# Minibinder variants against the RimM PRC barrel domain

The target was the PRC barrel domain of ribosome maturation factor RimM from Mesoplasma florum.

Target sequence: NDNDAFSIFYDLTYYSVVYNKQNGKVIETMFNGNHDLVKVLLENEEKAFWVPLVDVYTNNIDDESRIITLKNIEGL

Starting binder sequence: SELADIVEGLNPKAQQAAVRRILREAARIVMEFPTPEVLRTIISIGEDIAEKVNEKQKKRVLEFIELLREALAQ

Modelled complex:
Amino acid sequence: NDNDAFSIFYDLTYYSVVYNKQNGKVIETMFNGNHDLVKVLLENEEKAFWVPLVDVYTNNIDDESRIITLKNIEGL
Amino acid sequence: SELADIVEGLNPKAQQAAVRRILREAARIVMEFPTPEVLRTIISIGEDIAEKVNEKQKKRVLEFIELLREALAQ
């Protein structure tokens, strides 16, 4: 239920993304059995791309502000 | 609880990820089965987890529990 107050705490599609001073958002999520993955759409970009939420690609995931700060995603 | 003990033993990043997944699954269960018995059970498990995780995760778990308590009061 997209309007349920419970889902806004735990659905990663409510998260924003920051990469190299660019803003973006999570538009899709999945779990591959080991890691969460988020599909990210950066502002001014037409194509979204999948990012695994692992240390090589994430500086921080702030669950209070719902911001994921990314790194090293240029080859994705 | 056994789940709380497992989560307590994780390093901070792993604990964050585990708590996020636990809360996501708890929310799914509550949305599908919003009975007082289910709500009380999840609150009890959540309280045990909150006592055993780091302060960032504790705050997040307690915020979720507060929503459940509000739902019970309805």
């Amino acid at each position: 239920n997209d309007n349920d107050a419970f889902s806004i705490f735990y659905d990663l599609t409510y998260y924003s993304v920051v990469y190299n001073k660019q803003n973006g958002k999570v538009i899709e999520t999945m779990f591959n059995g080991n890691h969460d993955l988020v599909k990210v759409l950066l502002e001014n970009e037409e194509k979204a791309f999948w990012v695994p939420l692992v240390d090589v690609y994430t500086n921080n995931i702030d669950d209070e502000s719902r911001i994921i700060t990314l790194k090293n995603i240029e080859g994705l | 609880s056994e789940l709380a003990d497992i989560v307590e033993g994780l390093n901070p990043k792993a604990q964050q990820a585990a708590v996020r997944r636990i809360l996501r699954e708890a929310a799914r269960i509550v949305m599908e089965f919003p009975t007082p018995e289910v709500l009380r059970t999840i609150i009890s498990i959540g309280e045990d987890i909150a006592e055993k995780v780091n302060e960032k995760q504790k705050k997040r778990v307690l915020e979720f529990i507060e929503l459940l308590r509000e739902a019970l009061a309805q």

All structures and outcomes here were computed, and none was confirmed by experiment.

## 1. L68A

Binder L68, in helix 4, rested against target F6. With L68A in place, the binder was predicted to outbind the starting design by a wide margin, and it became the running best.

Alanine still reached target F6. Binder R24 gained contact with target L12 and a hydrogen bond to the Y10 backbone, although binder R60 lost its salt bridge to target D63. The smaller side chain may have let the helices settle better around the target's aromatic ring.

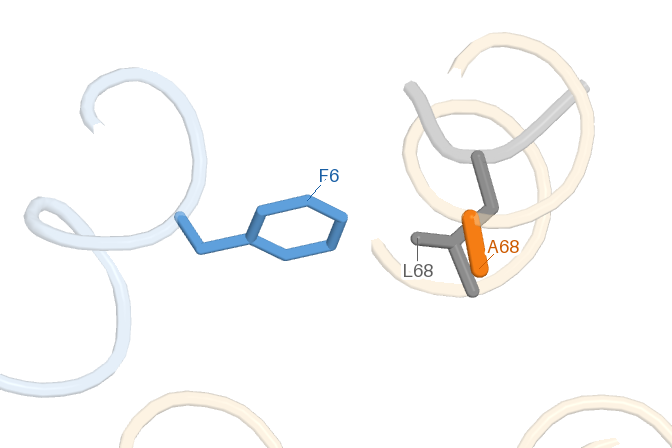
L68A beside target F6, with the old side chain in gray, the new one in orange and the target in blue. Each close-up shows one of several predicted models, with close polar atoms joined by dashes; the description keeps to bonds found in a majority of the models.

## 2. R60D and L67M

In helix 4, binder R60 touched target F9 and D63 near the like-charged R66, while binder L67 covered target A5, F6 and F9. The R60D/L67M variant's affinity was estimated to be far below that of the running best.

No reliable binding pose emerged. Aspartate might be repelled by target D63, but neither replacement was tested alone.

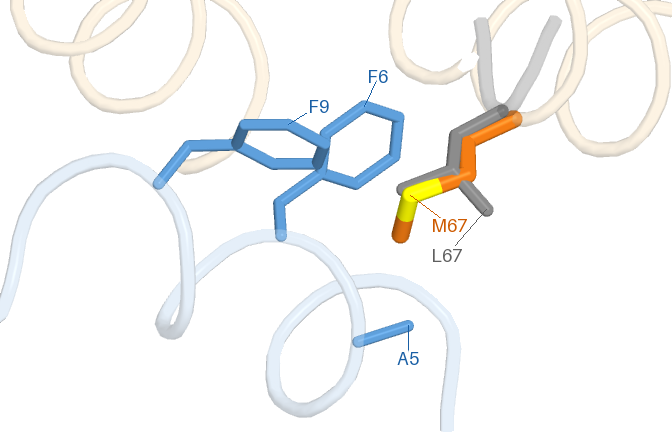
L67M with target A5, F6 and F9.

## 3. A27G

Binder A27, in helix 2, sat against target F6, F9 and Y10. In the prediction, A27G seemed to hurt badly.

Glycine only grazed target Y10, and binder M31, a turn away, lost its contacts with target F6 and S7. In this background, the alanine methyl may have supported the neighbouring packing.

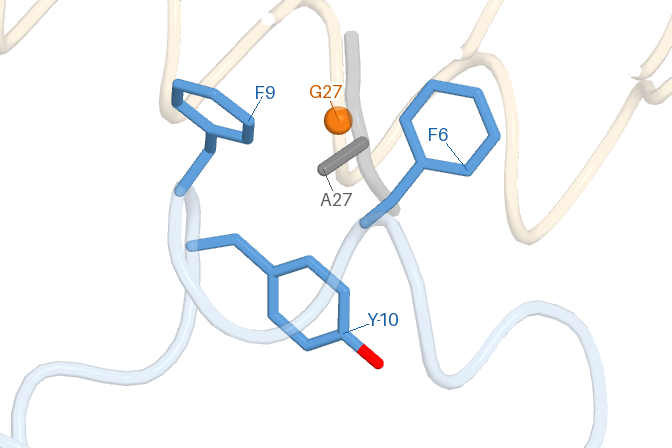
A27G with target F6, F9 and Y10.

## 4. K13R and F64V

Binder K13, in helix 2, formed a salt bridge with target D55, and binder F64, in helix 4, lay against target F6 and F9. With K13R and F64V, computed binding came out much weaker than for the running best.

Arginine kept the bridge and added a hydrogen bond to target T58. Valine no longer reached target F9, nor did binder L23 and A27. Poorer cover of that ring is a plausible cause, though the two replacements' effects were confounded.

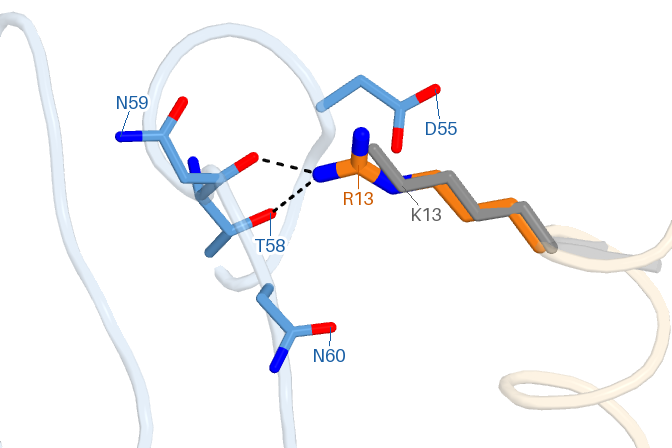
K13R with target D55, T58, N59 and N60.

## 5. A27V and V30Y

Binder A27 faced target F6, F9 and Y10, and V30, further along binder helix 2, touched target F6. With A27V and V30Y, the modelled binder held the target far less firmly.

Both new residues met target F6, but position 27 lost target F9, and binder M31 lost target F6 and S7. Together, the larger side chains may have crowded this patch.

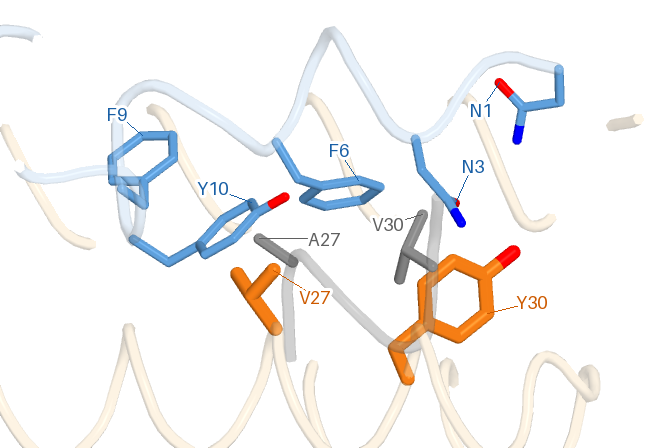
A27V and V30Y with target N1, N3, F6, F9 and Y10.

## 6. M31E

Binder M31, in helix 2, contacted target F6, S7 and Y10. The predicted effect of M31E was to strengthen binding, and it joined L68A in the running best.

Glutamate made no lasting contact. Binder R20 traded target I61 for Y10 and L12, and binder K59 came against target E64. The benefit may have been indirect, since local contacts did not explain it.

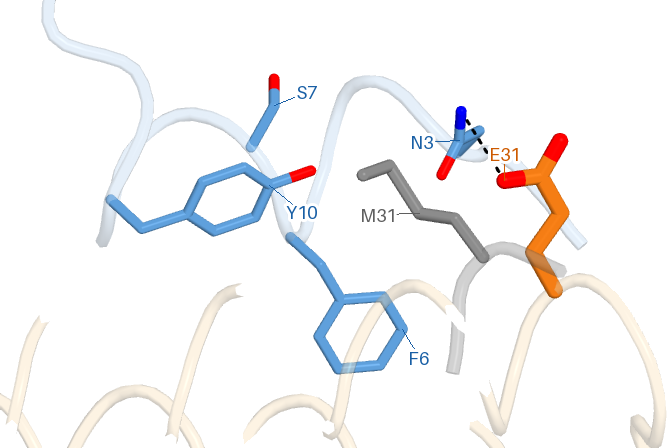
M31E with target N3, F6, S7 and Y10.

## 7. E31G

Binder E31 had no consistent partner on the target. With E31G in place, the binder was predicted to fall far short of the running best.

Glycine brushed target N3, while binder R20 lost target Y10 and binder K13 lost its hydrogen bond to the target T58 backbone. Removing the glutamate may have altered how the whole of helix 2 was seated.

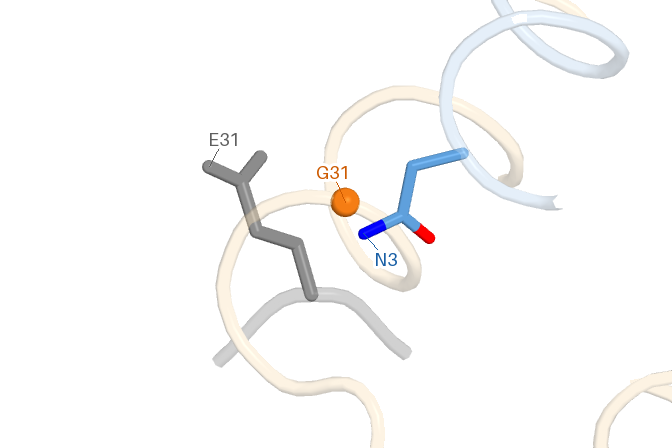
E31G with target N3.

## 8. Q16R

Binder Q16, in helix 2, lay against target I61 and hydrogen-bonded to its backbone and to target D63. The Q16R variant's affinity was estimated to be lower than that of the running best.

Arginine touched both residues but made neither hydrogen bond, and binder R20 lost its salt bridge to target D63. A well-placed amide probably suited this site better than an extra positive charge.

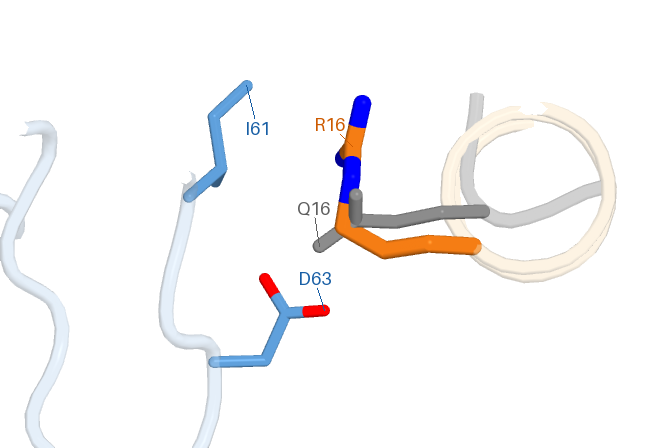
Q16R with target I61 and D63.

## 9. R20N

Binder R20, in helix 2, lay across target Y10 and L12 and formed salt bridges with target D36 and D63. R20N seemed to do severe harm to predicted binding.

The binder could not be placed with confidence. Short, neutral asparagine presumably lacked both the reach and the charge to engage those acids.

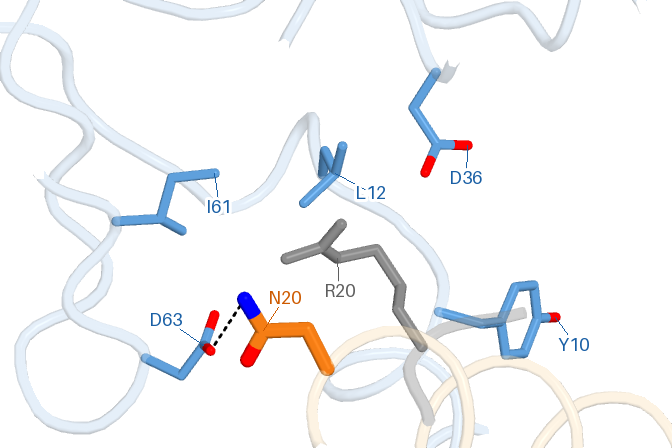
R20N with target Y10, L12, D36, I61 and D63.

## 10. F64V

Binder F64, which met target F6 and F9, was now replaced on its own. With F64V, computed binding came out weaker than for the running best.

Valine still touched both rings, but binder A68 lost target F6. A small branched side chain probably filled the space less well than phenylalanine. Because the background had changed since variant 4, the comparison did not isolate K13R.

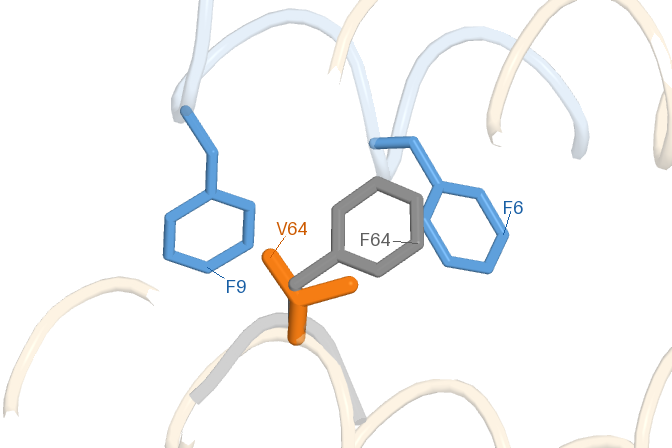
F64V with target F6 and F9.

## 11. E31L and E63K

Binder E31 lacked a stable contact, while binder E63, in helix 4, leaned on target F9. With E31L and E63K, the binder was predicted to hold the target much less firmly.

Leucine skimmed target D4 and Y10, and lysine stayed on target F9. Binder R20 slipped off target Y10 and L12, and binder R60 lost its hydrogen bond to the target F9 backbone. Those losses may have mattered, but could not be assigned to either replacement.

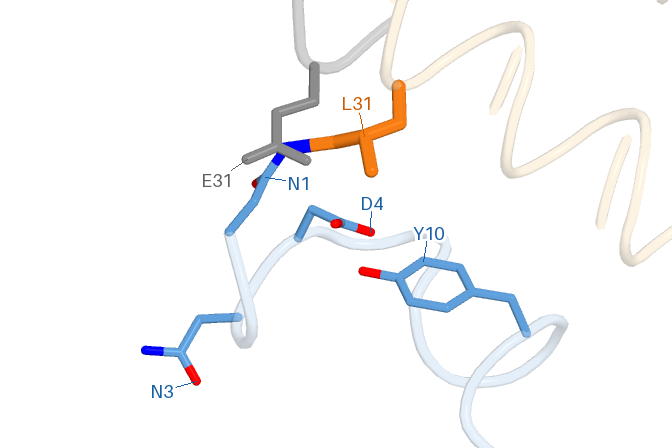
E31L with target N1, N3, D4 and Y10.

## 12. R20H and L67I

Binder R20 bridged target D36 and D63 while touching Y10 and L12, and binder L67 contacted target A5 and F6. The computed effect of R20H with L67I was to weaken binding greatly.

The pose shifted. Histidine hydrogen-bonded to target Y15, D63 and the Y10 backbone but formed no salt bridges, and isoleucine kept only target F6. Losing arginine's charge would fit the R20N result too, although L67I may have contributed.

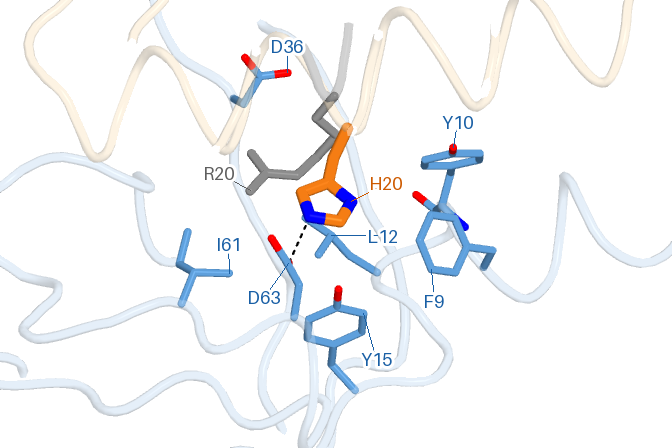
R20H with target Y10, L12, Y15, D36 and D63 among the surrounding residues.

## 13. F64L

Binder F64 presented its ring to target F6 and F9. With F64L in place, the modelled binder appeared to underperform the running best by a large margin.

Leucine touched target F6 and Y10, with a backbone hydrogen bond to the latter, but left F9. Binder R20 and A27 both lost target Y10. As with valine, a nonpolar side chain seemed a poor substitute for the broad, flat ring.

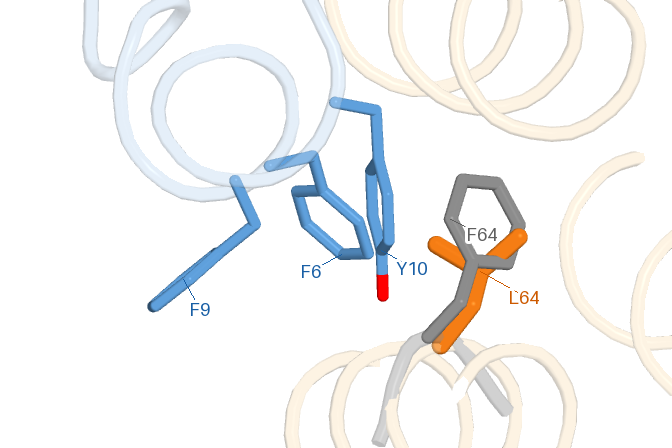
F64L with target F6, F9 and Y10.

## 14. E31K

E31K reversed the charge of binder E31, which had no persistent target contact. This variant's affinity was estimated to be much lower than that of the running best.

Lysine made only glancing contact with target N3 and D4, and binder K59 stopped packing against target E64. Simple charge pairing with target D4 would have favored lysine, so the preference for glutamate remained unexplained.

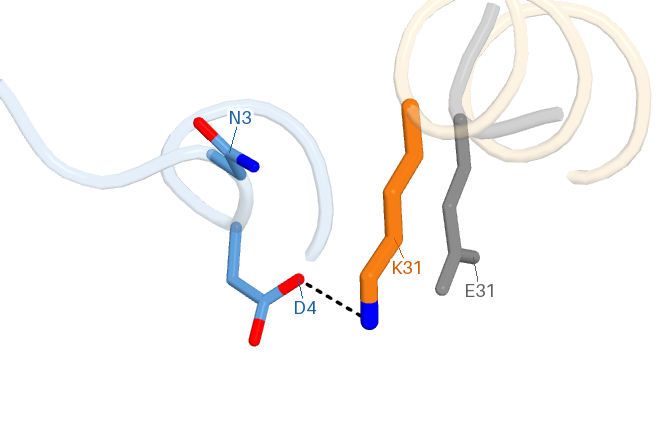
E31K with target N3 and D4.

## 15. R24M

Binder R24, in helix 2, rested on target Y10 and formed a salt bridge with target D36. R24M seemed to hurt predicted binding sharply.

Methionine contacted target Y10 and L12, while binder R20 lost both. Binder R21 took up a bridge to target D36, apparently without compensating. The neutral side chain probably cost a useful charge pair and disturbed its neighbour as well.

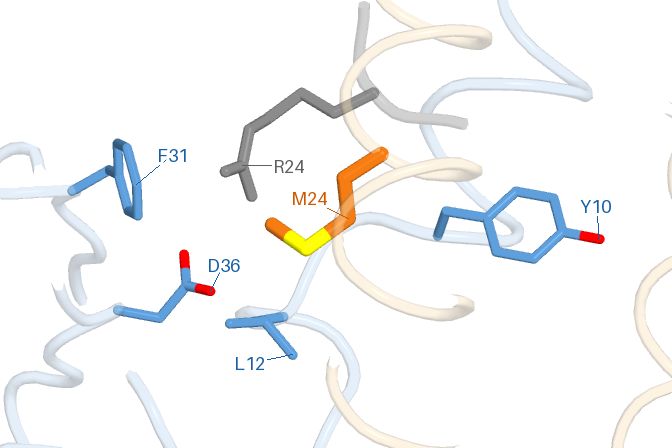
R24M with target Y10, L12, F31 and D36.

## 16. I6E and A27G

Binder I6, in helix 1, had no regular contact with the target, and binder A27 touched target F6 and Y10. With I6E and A27G, computed binding came out stronger than for the running best, and both were kept.

Binder E6 likewise found no partner. Glycine only grazed target F6 and Y10, while binder V30 gained contact with F6. A27G had fared badly in variant 3, so I6E, the intervening M31E or both may have made the difference. The contacts did not settle which.

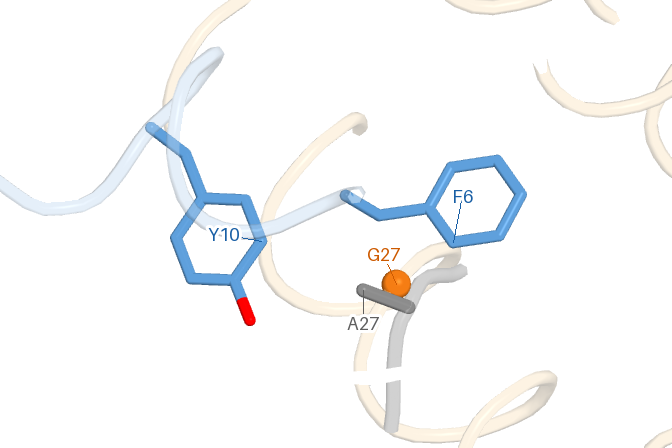
A27G with target F6 and Y10.

## The best design and what this target wants

The best design carried I6E, A27G, M31E and L68A. It was predicted to bind far better than the start, through a confidently modelled interface.

Final binder sequence: SELADEVEGLNPKAQQAAVRRILREAGRIVEEFPTPEVLRTIISIGEDIAEKVNEKQKKRVLEFIELAREALAQ

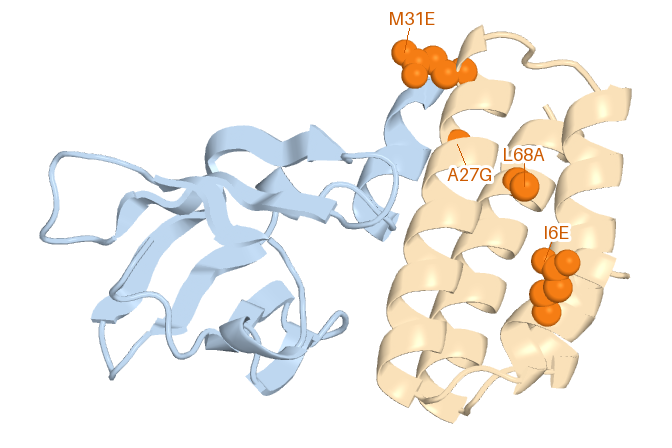
The final complex, with the target in pale blue, the binder in pale orange and the side chains changed from the start as orange spheres.

The predictions favored binder helices 2 and 4 fitted closely around target F6, F9 and Y10. That meant an aromatic residue at binder position 64, small ones at 68 and 27, and nonpolar support from L23, V30 and L67. Glycine at 27 succeeded only alongside binder E6 and E31.

Beside this patch, they favored long, positive arginines at binder positions 20 and 24, both reaching target D36 and the former also D63, with glutamine at binder position 16 for hydrogen bonding. Binder K13, K59 and R60 paired with target D55, E64 and D63, respectively, though their individual worth was not isolated. Glutamate did best at binder position 31, despite ending up near target D4.

The changes to avoid, by these predictions, were shortening or neutralizing binder R20 or R24, replacing binder Q16 with arginine, making position 64 aliphatic, and enlarging positions 27 and 30 together. Although the target surface was acidic, no variant that added positive charge improved predicted binding.